Shaping a minibinder against a Halomonas four-helix bundle protein

The chosen site on this four-helix bundle protein from Halomonas poses a problem of mixed chemistry. Its helices expose a nonpolar strip of methionine, valine, leucine and aromatic side chains, bordered by serines, arginines and an aspartate. A binder has to cover the strip without stranding the polar groups beside it, since those that lose water need new partners.

Target sequence: MKACDTQIYAATYKLSSEIVSVARHFPRDLKPGLGFPMIDISMRMVLSVYRANFAREGRAEIIEKLLEDLHVLELAVRLSSDQGNVSREKHGEIIELTDSIGRQAYRWMQDAQRRQAPRNNSGKRHGQNG

Starting minibinder, 85 residues: MIEKLAKFFIKQLLKLGATKKSIEILKEFIEILKKKGVDPKIIKEYEKSVKILEKRLKKSGAEYDNEFDDKAAKIYAKRGLKVIK

The two are predicted to dock like this:
């Protein structure tokens, strides 16, 4: 198990904890349409990290979905903050987590794409097989 | 780590309530724990918790649909914005 794998798990766990923390304090009117979906997305992201880690094929596609979920979660948190339901400080903490996860996941996806793509041997920095 | 997250989410959803989508996700967590060889007694406990959540969801007569994440993504993609004003 790689060190970067451990880092993205830790960040995703922290994010999940923060999302539950803010969503549980949402007004009742906002929990079904905003708070609960935010929790659901964070749960799905955890599954995606786990599955991508153990995928033998389709890893890049799993990570791509993780990044889509991350983007939707970021939008939901921004909306929550704009409505005054997430403090500016908490919003900033969540952004640091989502930025960290996003960078790690993007690099992970690119690495997975390189490993999945049909190519000649050795890293491609010079040209085509042929 | 997945074990701790599964436990965490189950406890939170038992307190807060669950959606149809969150229940589906919990079932996926449980499948993973089974493959990892987690104690069957713990698996049975988690499966009972999921059944409790399912019964509560049906009893309420309200099925929360997690369409917000889909709608938000489409709205933001359409506008090219990261946030709705």
């Amino acid at each position: 198990m790689k060190a970067c794998d451990t880092q993205i798990y830790a960040a995703t766990y922290k994010l999940s904890s923060e999302i539950v923390s803010v969503a549980r304090h949402f007004p009742r009117d906002l929990k079904p349409g905003l708070g609960f979906p935010m929790i659901d997305i964070s749960m799905r992201m955890v599954l995606s990290v786990y599955r991508a880690n153990f995928a033998r094929e389709g890893r890049a596609e799993i990570i791509e979905k993780l990044l889509e979920d991350l983007h939707v979660l970021e939008l939901a948190v921004r909306l929550s903050s704009d409505q005054g339901n997430v403090s500016r400080e908490k919003h900033g903490e969540i952004i640091e987590l989502t930025d960290s996860i996003g960078r790690q996941a993007y690099r992970w996806m690119q690495d997975a794409q390189r490993r999945q793509a049909p190519r000649n041997n050795s890293g491609k920095r010079h040209g085509q097989n042929g | 780590m997945i074990e701790k997250l599964a436990k965490f989410f189950i406890k939170q959803l038992l307190k807060l309530g669950a959606t149809k989508k969150s229940i589906e996700i919990l079932k996926e967590f449980i499948e993973i724990l089974k493959k990892k060889g987690v104690d069957p007694k713990i698996i049975k406990e988690y499966e009972k918790s999921v059944k409790i959540l399912e019964k509560r969801l049906k009893k309420s007569g309200a099925e929360y649909d997690n369409e917000f994440d889909d709608k938000a993504a489409k709205i933001y993609a359409k506008r090219g914005l990261k946030v709705i004003k």

In the starting model, binder helices 1 and 2 lie across target Y13, V20, M43, V46, L47 and Y50, while a later loop and helix 4 reach a second patch around target P37 and L75. All structures here are predictions, and every verdict on binding is computed from them, not measured. Mutations always refer to the binder, and each variant is compared with the parent, the best design up to that point.

1. I2L with F8L is predicted to be damaging. In the parent, binder I2 rests against target Y50, and F8 covers target S17 and V20, both from helix 1. Leucine keeps each position nonpolar but moves a branch point at one and removes a ring at the other. The variant has no reliable pose, and this pair alone cannot show which mutation is responsible.

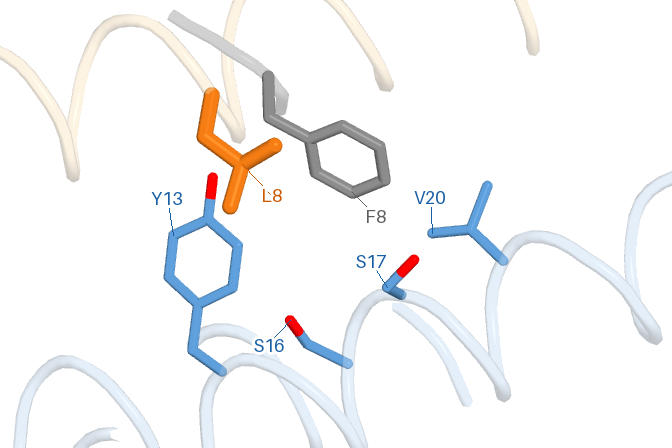
F8L is shown near target Y13, S16, S17 and V20, with the old side chain gray, the new one orange and target residues blue. The close-ups each come from a single predicted structure, whose polar contacts are dashed; the text goes by what most predictions agree on, which may be fewer bonds.

2. Y76F is predicted to be neutral. Binder Y76, on helix 4, lies against target L75, and phenylalanine keeps the ring while dropping the hydroxyl. That hydroxyl seems to add little, although the variant's placement is too uncertain to confirm that the contact survives. The parent is retained.

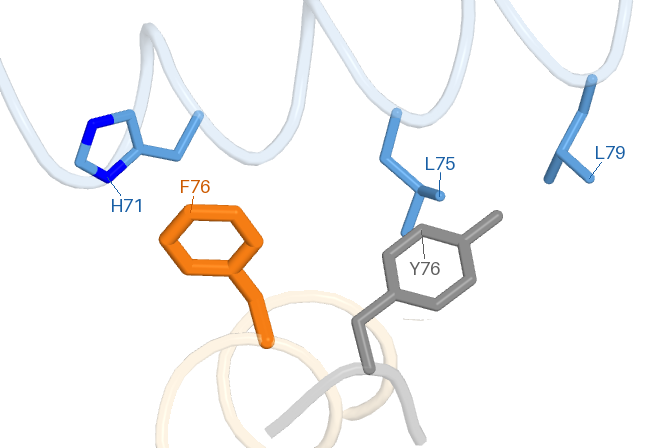
Y76F is shown with target H71, L75 and L79.

3. Y76L with K82E is predicted to be tolerated, without displacing the parent. Binder L76 still meets target L75 and also reaches V72, while binder Y64 loses its contact with target P32. Loop position 82 has no stable partner with either charge. Position 76 apparently does not require an aromatic side chain.

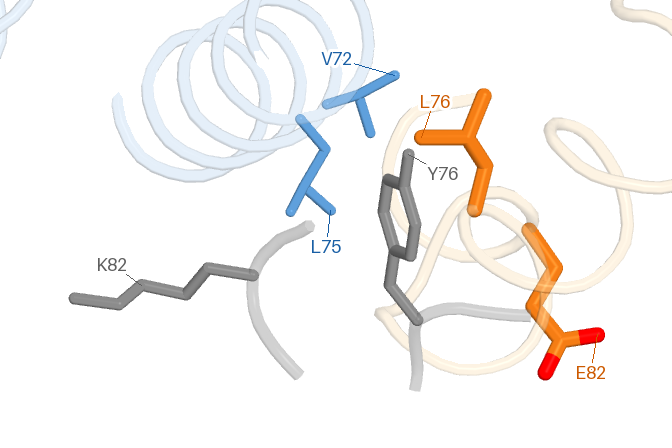
Y76L and K82E are shown with target V72 and L75, with the old binder laid onto the new pose.

4. With I2L alone, predicted affinity decreases. The parent's isoleucine sits against target Y50, whereas the leucine variant cannot be placed with confidence. The two side chains are isomers, so shape probably matters here beyond hydrophobicity. This mutation could account for the loss in variant 1, leaving the effect of F8L unknown.

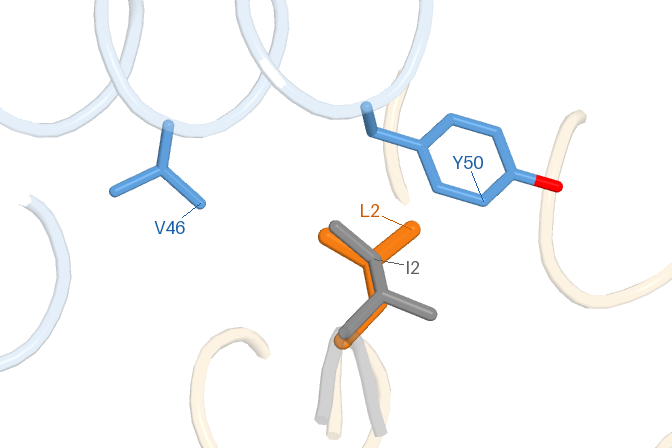
I2L is shown beside target V46 and Y50.

5. Computed binding goes down with F9S and S22T. Binder F9 spans target S16, M43 and V46 at the heart of the site, and S22 on helix 2 also touches M43. No dependable pose emerges. Exchanging a large ring for a small polar group would plausibly leave a cavity, though threonine's added methyl may share the blame.

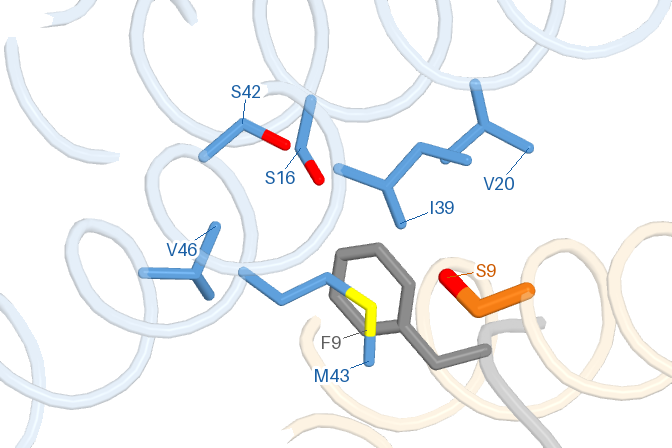
F9S is shown among target S16, V20, I39, S42, M43 and V46.

6. The combination of L16P and D69E is predicted to be deleterious. Binder L16, on helix 1, contacts target R24 and F36, while loop residue D69 touches target I41 and forms a salt bridge with R44. Proline lacks the backbone NH used in helical hydrogen bonding, and glutamate holds its charge farther out. Either could disturb the fit, and the model offers no trustworthy pose to distinguish them.

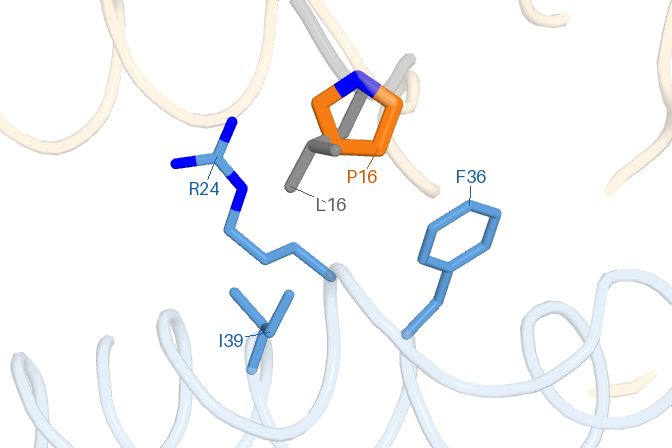
L16P is shown near target R24, F36 and I39.

7. V83E leaves computed binding essentially unchanged, and the parent stays. Binder V83 sits in the C-terminal loop with no persistent target contact, which may explain why a new charge makes little difference. The variant's own pose is uncertain.

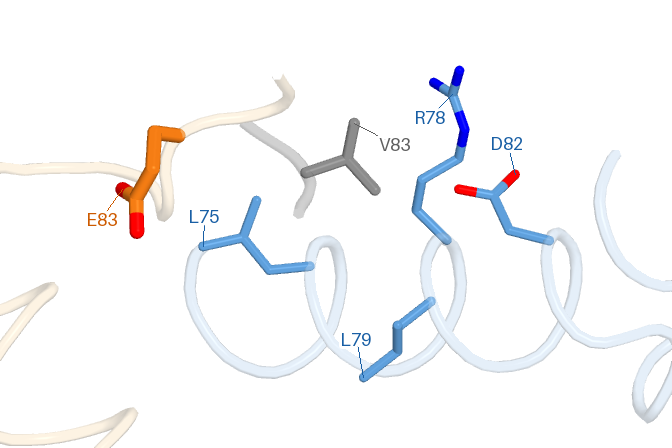
V83E is shown near target L75, R78, L79 and D82, with the variant laid onto the earlier design's pose.

8. A binder carrying G17I and Y64H is less likely to bind, by the model. Both positions are in loops: G17 only grazes target F36, and Y64 leans on target P32. Glycine permits backbone turns that isoleucine resists, so strain after helix 1 is one possibility. With two mutations and no convincing pose, the cause remains open.

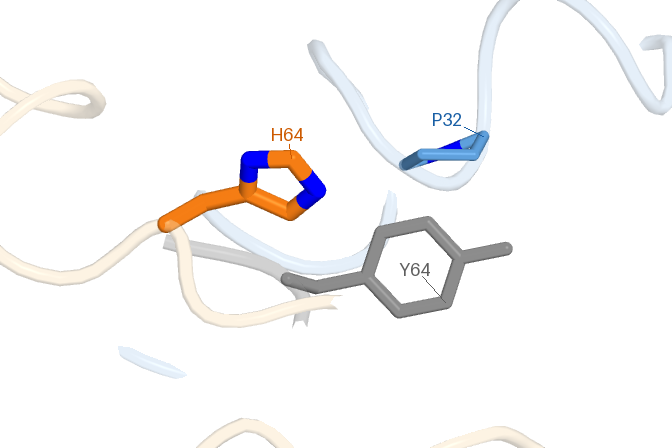
Y64H is shown beside target P32, with the variant laid onto the earlier design's pose.

9. Predicted affinity falls when F8R is combined with I32V. Arginine brings a flexible, charged side chain to the spot where binder F8 covers target S17 and V20. Valine removes a carbon where binder I32, on helix 2, meets target Y50. Both could thin the nonpolar cover, but the variant is not placed reliably and neither effect is isolated.

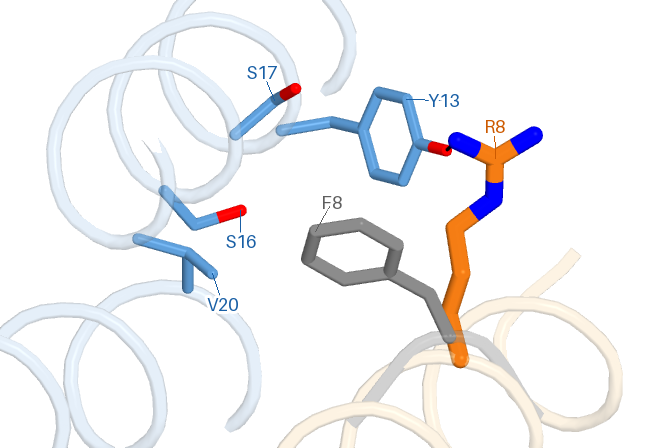
F8R is shown with target Y13, S16, S17 and V20.

10. I25V with Y64W lowers computed binding. Binder I25, on helix 2, fits against target M43, R44 and L47, and the shorter valine may reach them less well. Tryptophan meanwhile adds bulk where binder Y64 meets target P32. The resulting pose is too doubtful to separate these explanations.

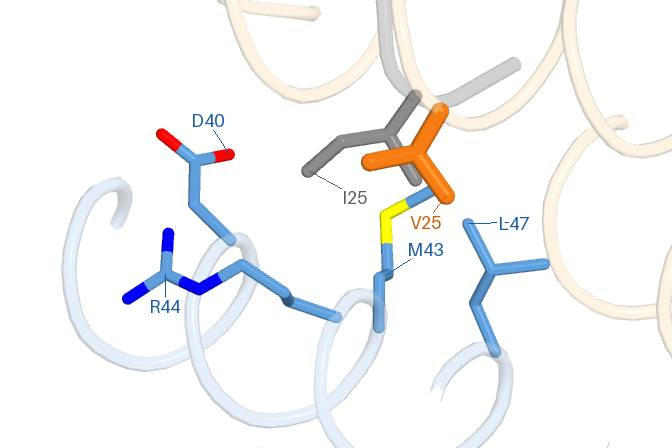
I25V is shown with target D40, M43, R44 and L47.

11. F9S paired with K82M is predicted to be damaging. The binder again gives up the ring that covers target S16, M43 and V46, and again has no dependable pose. Binder K82 has no lasting target contact and accepted glutamate in variant 3. Suspicion therefore falls on F9S, which this variant shares with variant 5, although it is never tested alone.

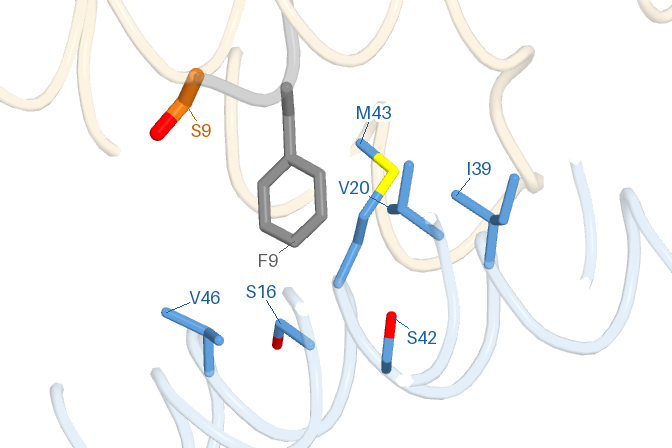
F9S is shown among target S16, V20, I39, S42, M43 and V46, with the variant laid onto the earlier design's pose.

12. F29L makes the binder less likely to bind, by the model. From helix 2, binder F29 lies over target M43, V46 and L47, the middle of the nonpolar strip. The leucine variant cannot be positioned with confidence. Because leucine is also hydrophobic, the loss suggests that this spot needs the size or flat face of the ring.

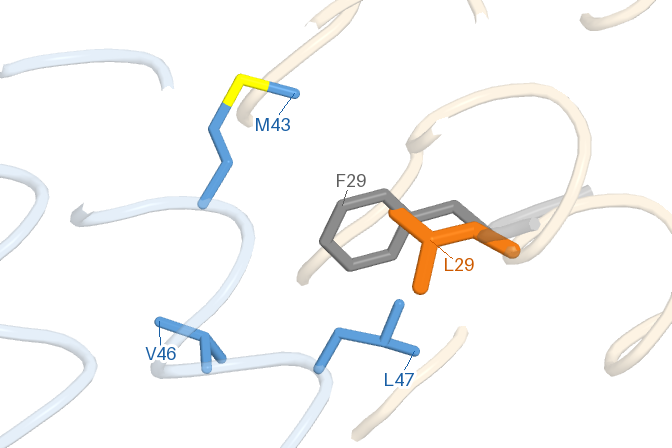
F29L is shown against target M43, V46 and L47.

13. F68L is predicted to be neutral and is not carried forward. In the parent, binder loop residue F68 touches target G33, L34, P37, A76 and L79. Leucine keeps only P37, and binder Y64 also loses target P32. Shedding so much contact at no apparent cost suggests that the second patch contributes little.

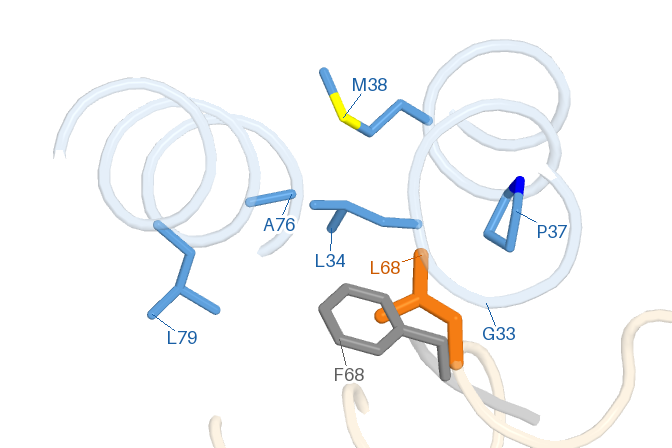
F68L is shown with target G33, L34, P37, M38, A76 and L79.

14. L13Q is predicted to be tolerated, so the parent stands. Binder L13, on helix 1, touches target M43, and glutamine puts a polar amide in that position. The pose is uncertain, and the contacts do not explain why this costs so little.

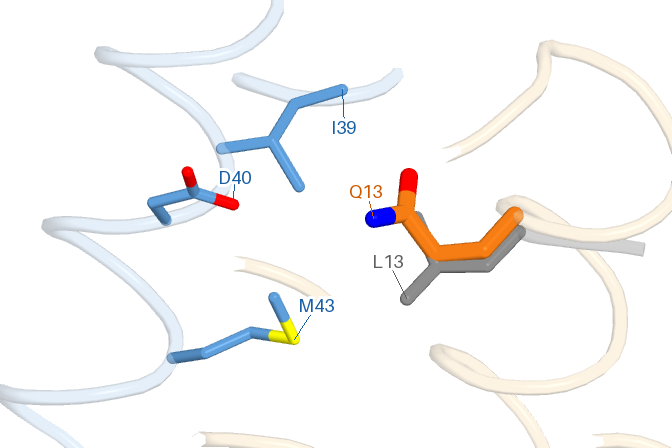
L13Q is shown near target I39, D40 and M43.

15. With I25Q, predicted affinity increases. Binder Q25 keeps isoleucine's contacts with target M43, R44 and L47 and adds a hydrogen bond to the backbone of target D40. The position lies where the nonpolar strip meets its charged border, which probably suits a side chain with a carbon stem and a polar tip. This variant becomes the parent.

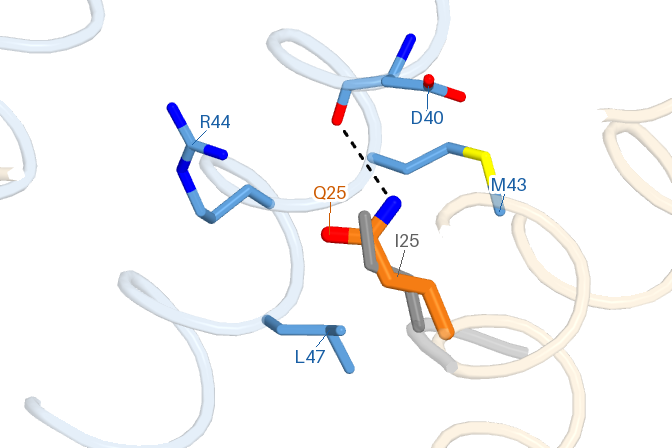
I25Q is shown with target D40, M43, R44 and L47.

16. Adding L5F and F68K is predicted to be strongly advantageous. On helix 1, binder F5 retains leucine's contacts with target Y13 and V46 and extends to Y9 and T12. Binder F68 touches target L34, P37 and A76 in the current parent, but K68 has no regular partner, and the overall pose shifts. The larger ring may fill the space beside the target tyrosines better, while releasing the loop may let the helices settle. Neither mutation is tested alone, so the credit belongs to the pair, and both pass to the new parent.

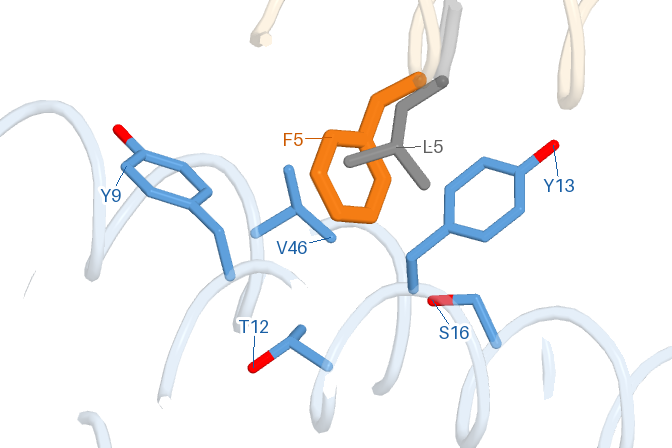
L5F is shown among target Y9, T12, Y13, S16 and V46.

17. Q25Y is predicted to be beneficial. Binder Y25 maintains contact with target M43, R44 and L47 and lies against D40, trading glutamine's hydrogen bond to the D40 backbone for one to R44. Elsewhere, binder N66 loses its hydrogen bond to target D40. Tyrosine plausibly wins by offering a broader nonpolar face while still supplying a polar group at the border. The mutation is kept.

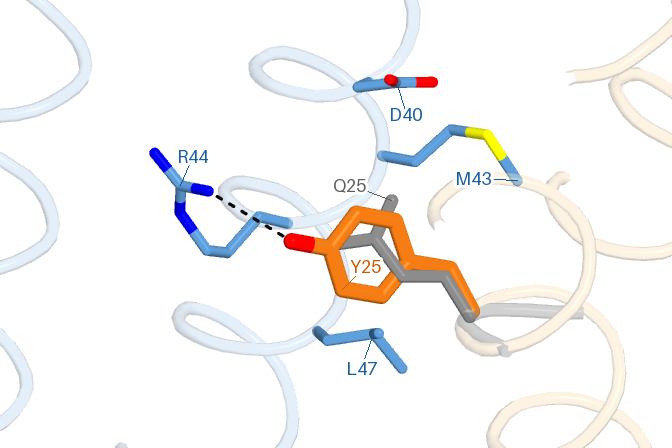
Q25Y is shown with target D40, M43, R44 and L47.

The best design is variant 17, which carries L5F, I25Y and F68K. Its predicted binding is far better than that of the starting binder, and its interface is modelled with confidence.

Final sequence: MIEKFAKFFIKQLLKLGATKKSIEYLKEFIEILKKKGVDPKIIKEYEKSVKILEKRLKKSGAEYDNEKDDKAAKIYAKRGLKVIK

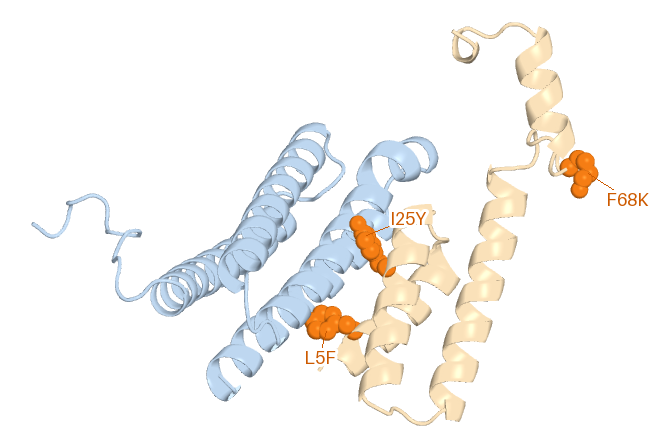
The whole final complex is shown with the target pale blue, the binder pale orange and the side chains that differ from the start as orange spheres.

The predictions favor an interface carried by binder helices 1 and 2. The final model has no steady contacts at the second patch, and mutations at positions 68, 76, 82 and 83 can be made without a predicted penalty. Aromatic side chains suit the center: F9 and F29 over target M43 and V46, and F8 over V20. F5 beside target Y9 and Y13 fits this pattern, though its support comes from a paired mutation. Target Y50 is met by binder I2 and I32, with isoleucine preferred to leucine at position 2.

At the polar border, the predictions favor a side chain at position 25 that can both pack and hydrogen bond, with tyrosine ahead of glutamine and glutamine ahead of isoleucine. Binder T19 also hydrogen bonds to target D40, and E28 forms a salt bridge with target R51, although neither is varied. The clearest things to avoid are leucine at position 2 or 29 and, very probably, serine at position 9. Arginine at 8, proline at 16 and isoleucine at 17 also warrant caution, though each is seen only in a double mutant.